User: My target is phenol hydroxylase from Gammaproteobacteria: MGQRQTHDCYVHVTNRRADGFVEFDFSFGDADLYIEMILPEAAFEEFCTHNDAARISPEQAARWEAERQKWREGGL

My starting nanobody, numbered sequentially along its chain, is: QVQLVESGGGSVQAGGSLRLSCAASGSTSSIKEMGWFRQAPGKEREGVAALITAIGLTYYADSVKGRFTVSLDNAKNTVYLQMNSLKPEDTALYYCAANTGNKYALLYDEFYNYWGQGTQVTVSA

The two are predicted to dock like this:
Amino acid sequence: MGQRQTHDCYVHVTNRRADGFVEFDFSFGDADLYIEMILPEAAFEEFCTHNDAARISPEQAARWEAERQKWREGGL
Amino acid sequence: QVQLVESGGGSVQAGGSLRLSCAASGSTSSIKEMGWFRQAPGKEREGVAALITAIGLTYYADSVKGRFTVSLDNAKNTVYLQMNSLKPEDTALYYCAANTGNKYALLYDEFYNYWGQGTQVTVSA
């Protein structure tokens, strides 16, 4: 059994760009499996509401960032 | 360069079914995400369904969830939209689009950089 979650969907904002776009990671059922996304701010807010998406915990955010670093280094 | 050609549009009575096809050609290995969009006269274009090609993830607008299914035939570089239980509200010009960028935009069309000419779907009451 995988890690228990309080929501089916989670987001982690990685950058709010000056041109009005939000870059973020999105998980859809496995907190350790996410995709990188980009939407305008209003569309990001609608996306989060539509999917009942929660922000990830500080601990989970650290795990996603550590995994992203392994991806960069492990691709050697 | 990616080229997209839709087909399969037509007229059908409410409750009927249609299957749209989108054949991709050119630099198809660069395609990360495929999307179906639609635009009814006098309305803004809206996202219908998306498919992240490498992992087969599908995502749908609420208005079509449970009625429409997107799928991919890798051998033919063709994406399908199976549309069941059609309603008059589904009447629109349907576009296939491809995203070759590095981030996924699902149903939000700003980052889809290749587009077909569209195929008309008309659903009569």
């Amino acid at each position: 059994m995988g890690q228990r979650q309080t929501h089916d969907c989670y987001v982690h904002v990685t950058n709010r760009r000056a041109d009005g776009f939000v870059e973020f990671d999105f998980s859809f059922g496995d907190a350790d499996l996410y995709i990188e996304m980009i939407l305008p701010e209003a569309a990001f807010e609608e996306f989060c509401t539509h999917n009942d998406a929660a922000r990830i915990s500080p601990e989970q955010a650290a795990r996603w960032e550590a995994e992203r670093q392994k991806w960069r280094e492990g691709g050697l | 360069q990616v080229q997209l050609v839709e087909s399969g549009g037509g007229s059908v009575q409410a409750g009927g079914s249609l299957r749209l096809s989108c054949a991709a050609s050119g630099s198809t290995s660069s395609i990360k995400e495929m999307g179906w969009f639609r635009q009814a006269p006098g309305k803004e274009r809206e996202g219908v369904a998306a498919l992240i090609t490498a992992i087969g993830l599908t995502y749908y607008a609420d208005s079509v969830k449970g009625r429409f299914t997107v799928s991919l035939d890798n051998a033919k570089n063709t994406v399908y939209l199976q549309m069941n239980s059609l309603k008059p509200e589904d009447t629109a010009l349907y576009y296939c689009a491809a995203n070759t960028g590095n981030k996924y935009a699902l149903l939000y069309d700003e980052f889809y950089n290749y587009w077909g000419q569209g195929t008309q779907v008309t659903v009569s009451a």

How does it sit?

Expert: Its CDR3 loop lies along a target strand, with Tyr104 making backbone hydrogen bonds to target Glu36 and Ile38. Binder Leu106, Tyr108, Glu110 and Phe111 cover nearby hydrophobic residues, while CDR2 meets target Phe28, Ile35 and Phe47. All structures and outcomes here are computed predictions, not measurements.

User: Binder Lys103 touches target Glu23, Met37 and Ile38 and forms a salt bridge with Glu36. Does lysine 103 to phenylalanine tighten or loosen the modelled complex?

Expert: It tightens it, making this variant the incumbent, the best design so far. Phe103 keeps the same neighbours without the salt bridge, suggesting that aromatic packing outweighs charge here.

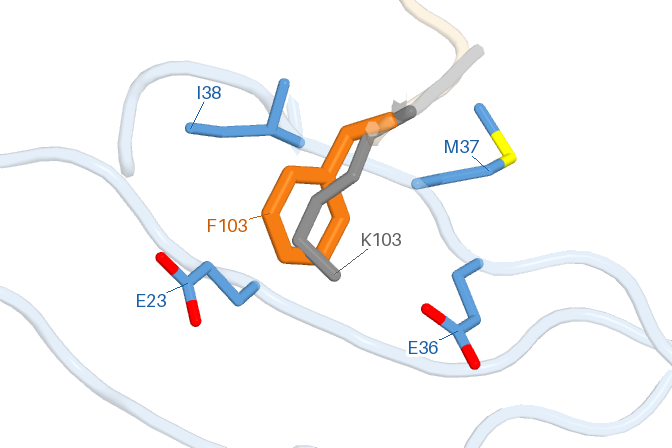
Lysine 103 to phenylalanine, old side chain gray and new orange, with target Glu23, Glu36, Met37 and Ile38 in blue. Throughout, dashed lines are the polar contacts of just the one model drawn; the discussion ignores those that don't recur across predictions.

User: Binder Ala54 has no steady contact, and Tyr104 rests on target Ile35. Is binding worse with alanine 54 to leucine plus tyrosine 104 to proline?

Expert: Yes, it is predicted to be worse, with no reliable pose. Proline lacks a backbone amide hydrogen, so it probably disrupts the strand pairing.

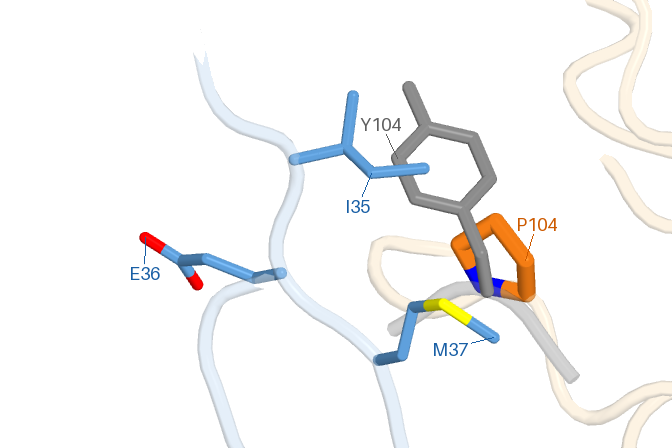
Tyrosine 104 to proline, beside target Ile35, Glu36 and Met37.

User: How does affinity change with threonine 100 to serine, off the interface, plus phenylalanine 103 to leucine and tyrosine 104 to phenylalanine, along the strand?

Expert: Predicted affinity falls. The mutated positions keep their contacts, though binder Ile52 leaves target Ile35. Leucine may fill the site less fully than a ring.

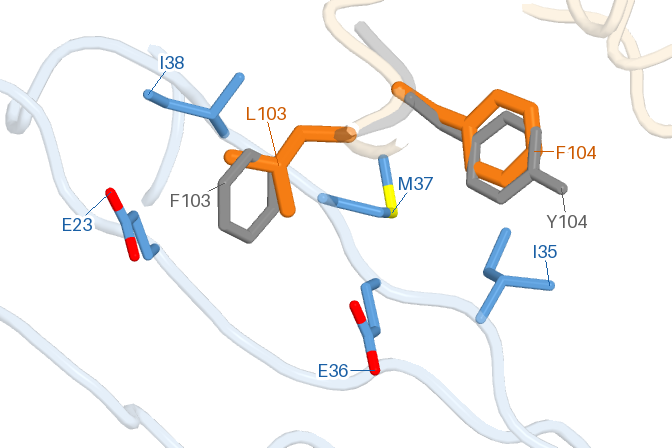
Phenylalanine 103 to leucine and tyrosine 104 to phenylalanine, near target Glu23, Ile35 and Ile38.

User: Binder Tyr108 covers target Leu39, Pro40 and Ala43, and Phe111 covers Phe21 and Ile38. Do tyrosine 108 to tryptophan and phenylalanine 111 to arginine make a weaker or stronger partner?

Expert: Far weaker, the prediction suggests, with no dependable placement. Putting arginine's charge on a hydrophobic patch is the likelier cause.

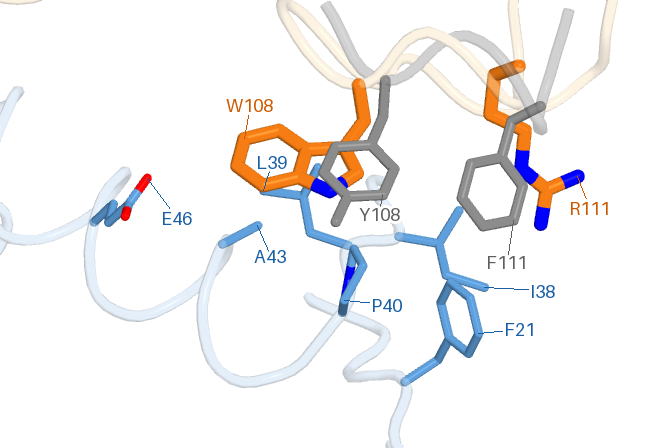
Tyrosine 108 to tryptophan and phenylalanine 111 to arginine, near target Phe21, Ile38 and Pro40.

User: Binder Ala105 grazes target Ile38 and Leu39. Do phenylalanine 103 to leucine, alanine 105 to glycine and tyrosine 108 to valine compromise binding?

Expert: Yes, predicted binding suffers greatly, and the pose is uncertain. Losing two rings while making the loop more flexible could explain it.

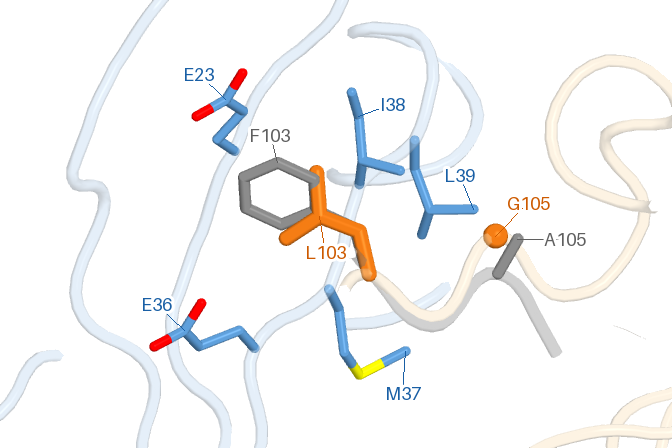
Phenylalanine 103 to leucine and alanine 105 to glycine, near target Glu23, Ile38 and Leu39.

User: Binder Leu57 touches target Phe28. Would leucine 57 to tryptophan make a poorer binder?

Expert: No, it is predicted to be about as good, so the incumbent stays. Trp57 also reaches target Phe26 and Phe47, apparently without net benefit.

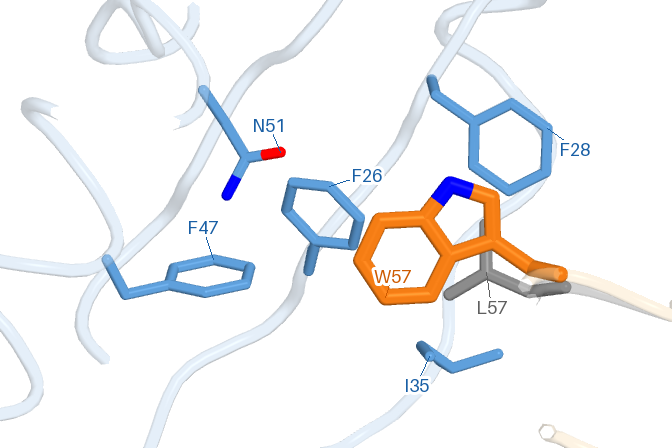
Leucine 57 to tryptophan, among target Phe26, Phe28 and Phe47.

User: Binder Ile52 meets target Ile35, and Leu106 meets Met37 and Phe47. Do isoleucine 52 to leucine, leucine 106 to lysine and tyrosine 108 to serine tighten or loosen the complex?

Expert: They greatly loosen the modelled complex, leaving no convincing pose. Charged lysine and small, polar serine probably suit this greasy surface poorly.

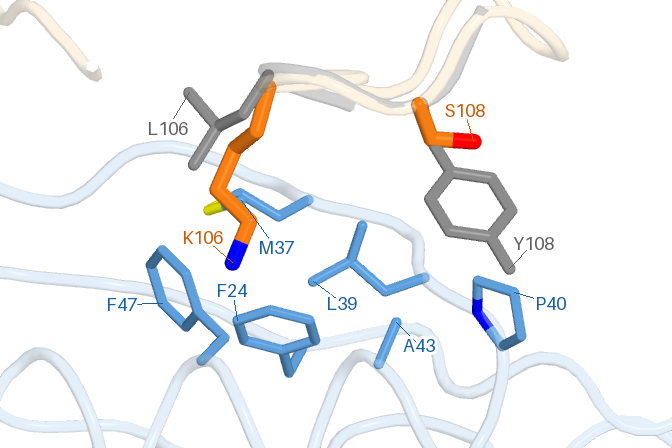
Leucine 106 to lysine and tyrosine 108 to serine, overlaid on the earlier pose near target Met37, Leu39 and Phe47.

User: Is binding worse with leucine 57 to valine, tyrosine 104 to glycine and tyrosine 108 to tryptophan, at positions touching target Phe28, Ile35 and Pro40 respectively?

Expert: No, predicted binding is comparable, and the incumbent stays. Val57 moves to target Phe26, Trp108 adds Phe21, and CDR2 gains other contacts. Gly104 loses its packing but retains the backbone bonds, which may matter more.

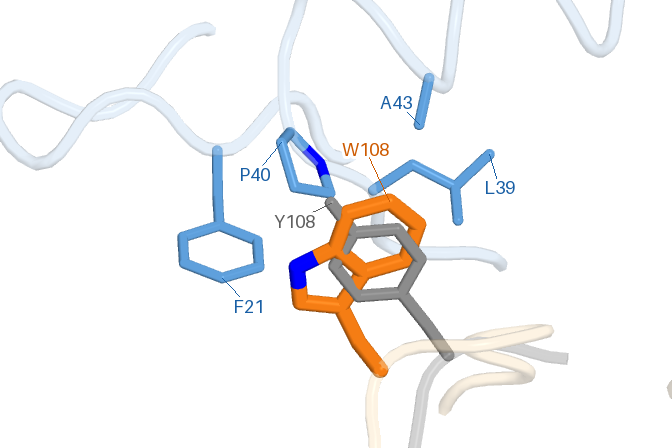
Tyrosine 108 to tryptophan, beside target Phe21, Leu39, Pro40 and Ala43.

User: Describe the effect of tyrosine 104 to phenylalanine alone, over target Ile35.

Expert: Predicted affinity holds steady, and the mutation is not kept. Its contacts persist, while binder Leu106 adds target Phe26 and Ile35. The hydroxyl seems dispensable.

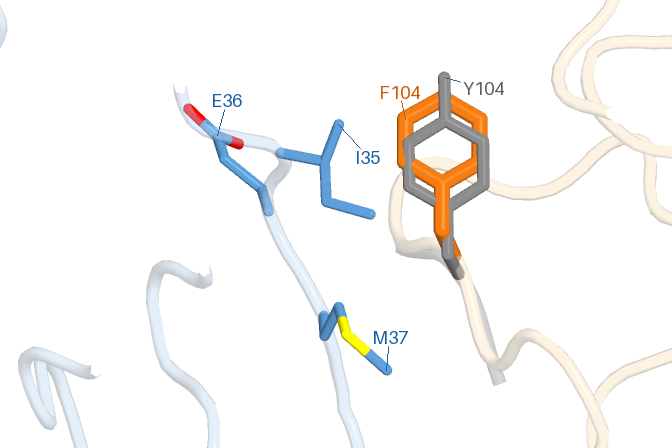
Tyrosine 104 to phenylalanine, beside target Ile35, Glu36 and Met37.

User: The incumbent's Tyr59 touches target His50, while Ile52 and Tyr104 share target Ile35. Do isoleucine 52 to tyrosine, tyrosine 59 to methionine and tyrosine 104 to phenylalanine give a weaker or stronger partner?

Expert: Weaker, by prediction, with an unresolved pose. Since Phe104 alone is neutral, suspicion falls on the CDR2 mutations.

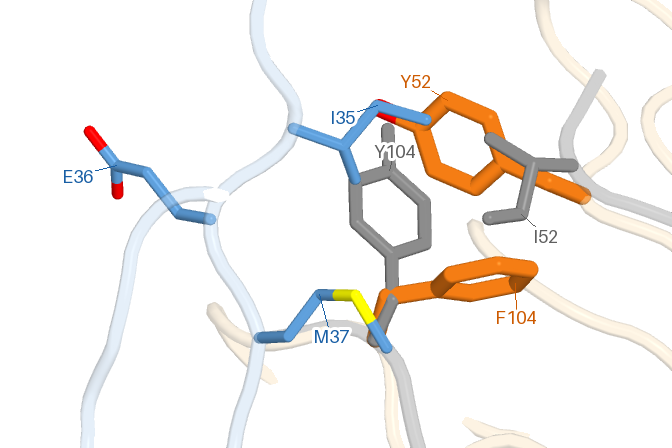
Tyrosine 104 to phenylalanine and isoleucine 52 to tyrosine, near target Ile35 and Met37.

User: Binder Ile55 rests on target Phe28. Do isoleucine 55 to aspartate, tyrosine 104 to glycine and phenylalanine 111 to valine compromise binding?

Expert: Yes, severely in the model, and no trustworthy pose emerges. Removing hydrophobic bulk at three sites probably costs too much packing.

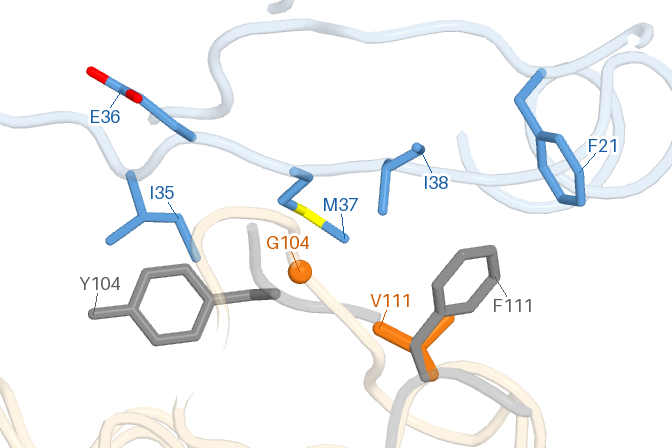
Tyrosine 104 to glycine and phenylalanine 111 to valine, overlaid on the earlier pose near target Phe21, Ile35 and Ile38.

User: Suppose isoleucine 55 to glutamate comes alone, at that Phe28 contact. Would the binder be poorer?

Expert: No, it is expected to be about as good, and the incumbent stays. Glu55 only brushes target Ile35, but the pose shifts and binder Tyr59 and Leu106 gain contacts, perhaps compensating.

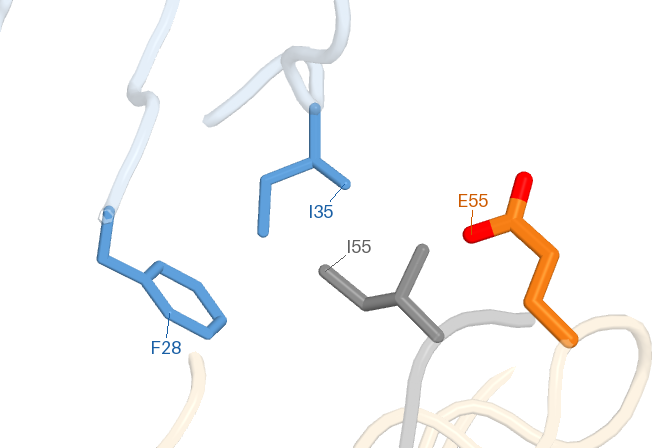
Isoleucine 55 to glutamate, near target Phe28 and Ile35.

User: Along the target strand and Phe21 patch, do phenylalanine 103 to tyrosine, tyrosine 104 to valine and phenylalanine 111 to tryptophan tighten or loosen the complex?

Expert: They tighten the modelled complex, giving a new incumbent. Tyr103 hydrogen-bonds to target Glu23, Val104 adds Met37, Trp111 retains Phe21 and Ile38, and binder Leu57 gains Phe26. The new bond, valine's preference for strands and the larger ring could each contribute.

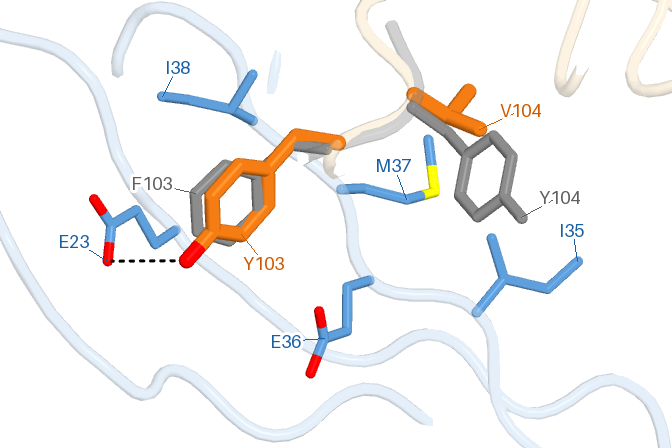
Phenylalanine 103 to tyrosine and tyrosine 104 to valine, near target Glu23, Ile35 and Met37.

User: Binder Met34 has no steady contact, and Ile55 now touches target Phe28 and Ile35. Is binding worse with methionine 34 to valine, isoleucine 55 to leucine and valine 104 to arginine?

Expert: Yes, predicted binding is worse. Val34 and Leu55 change no contacts. Arg104 keeps the backbone bonds but loses packing against target Ile35 and Met37, where its charge may be unwelcome.

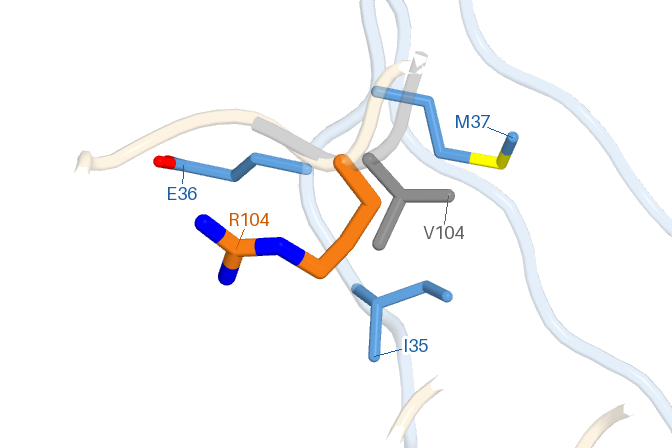
Valine 104 to arginine, beside target Ile35, Glu36 and Met37.

User: Binder Glu110 and Trp111 both touch target Phe21. What follows from valine 104 to proline, glutamate 110 to glutamine and tryptophan 111 to phenylalanine?

Expert: Predicted affinity falls sharply, with no reliable placement. Again, proline probably breaks the strand pairing.

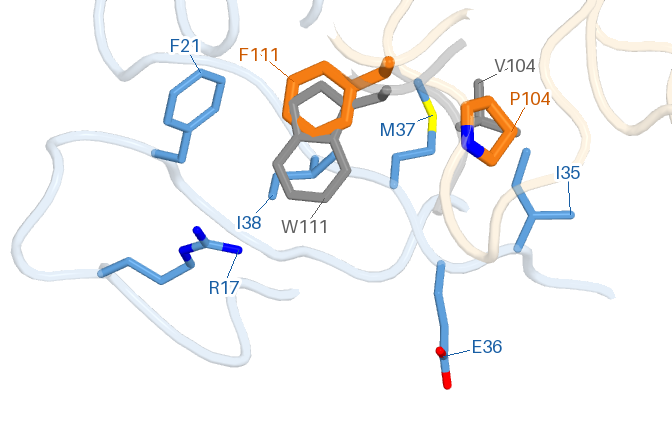
Valine 104 to proline and tryptophan 111 to phenylalanine, near target Phe21, Glu36 and Ile38.

User: Binder Tyr59 lies against target Phe47 and His50, and Asn102 grazes Glu36. Do tyrosine 59 to serine and asparagine 102 to lysine make a weaker or stronger partner?

Expert: Stronger, the model suggests, and this becomes the incumbent. Ser59 makes no lasting contact, while Lys102 forms a salt bridge with target Glu36, plausibly outweighing the lost packing.

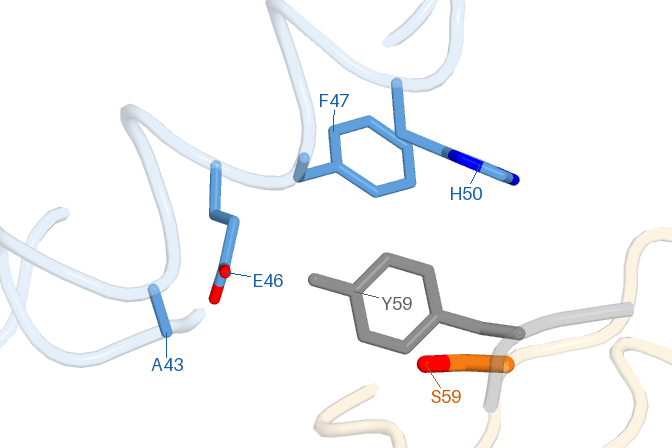
Tyrosine 59 to serine, near target Phe47 and His50.

User: Binder Ile55 now meets target Phe26 and Ile35, and Leu106 meets Met37, Leu39 and Phe47. Do isoleucine 55 to aspartate, leucine 106 to isoleucine and tryptophan 111 to phenylalanine compromise binding?

Expert: Yes, predicted binding drops steeply. Asp55 only skims the target, Ile106 loses Met37, and Lys102 loses its packing against Glu36, though Phe111 keeps its neighbours. The losses probably add up.

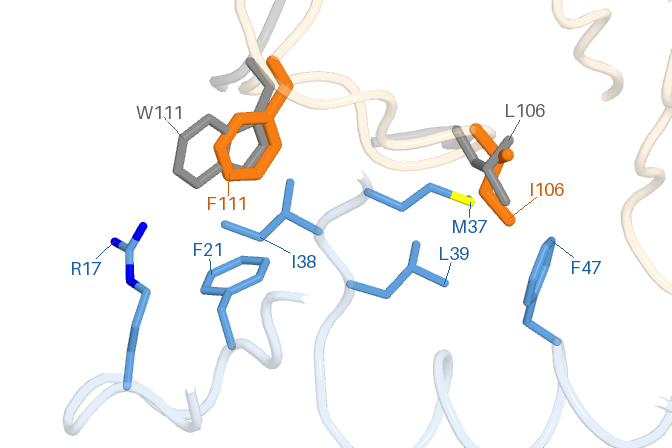
Leucine 106 to isoleucine and tryptophan 111 to phenylalanine, near target Phe21, Met37 and Phe47.

User: Would tyrosine 103 to valine and leucine 106 to phenylalanine, at the contacts with target Glu23 and Met37, make a poorer binder?

Expert: Yes, a far poorer one is predicted. Val103 loses Glu23 and now makes the backbone bonds to the strand, Phe106 has no steady contact, and binder Tyr108 and Glu110 lose contacts. The loop seems to slip out of register.

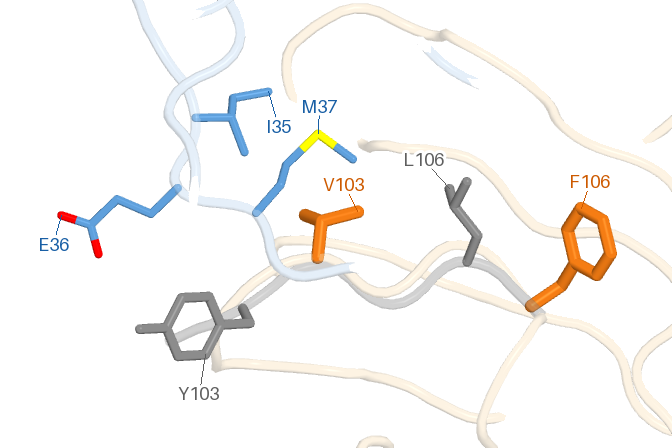
Tyrosine 103 to valine and leucine 106 to phenylalanine, near target Ile35, Glu36 and Met37, with the old binder overlaid on the new pose.

User: Binder Leu57 now touches target Phe26 and shares Phe47 with Leu106. Do leucine 57 to isoleucine and leucine 106 to isoleucine tighten or loosen the complex?

Expert: They loosen the modelled complex. Ile57 trades target Phe47 for Phe28, Ile106 retains only Leu39, and binder Lys102 and Glu110 lose packing. Branching nearer the backbone may fit poorly.

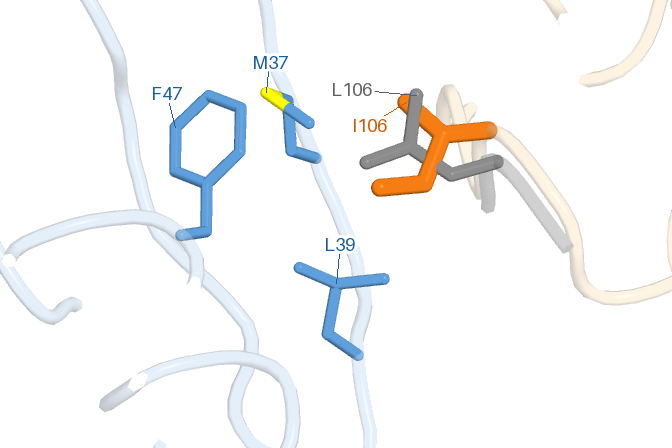
Leucine 106 to isoleucine, beside target Met37, Leu39 and Phe47.

User: Which design is best overall, and what does this target want?

Expert: The best carries Ser59, Lys102, Tyr103, Val104 and Trp111: QVQLVESGGGSVQAGGSLRLSCAASGSTSSIKEMGWFRQAPGKEREGVAALITAIGLTSYADSVKGRFTVSLDNAKNTVYLQMNSLKPEDTALYYCAANTGKYVALLYDEWYNYWGQGTQVTVSA

It is predicted to bind far better than the start, with moderate confidence in its interface.

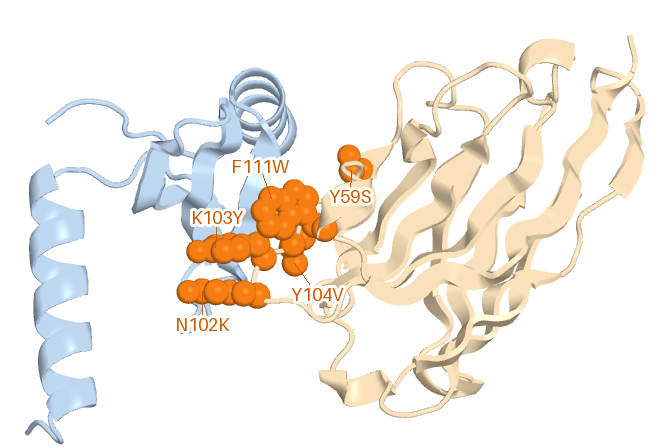
The final complex, target pale blue and binder pale orange, with side chains changed from the start as orange spheres.

The predictions favor a CDR3 that pairs its backbone at 104 with target Glu36 and Ile38. Valine suits that position, flanked by lysine at 102 for target Glu36 and an aromatic at 103, where tyrosine can reach Glu23. They also favor leucine at 106 against target Met37, Leu39 and Phe47, and aromatics at 108 and 111 over Pro40 and Phe21. Only the gain from a ring at 103 is isolated by a single mutation.

Binder positions 55 and 57 are more tolerant. Judging from combined mutations, avoid proline or arginine at 104, aspartate at 55, replacing Leu106, and small or charged side chains at 108 and 111.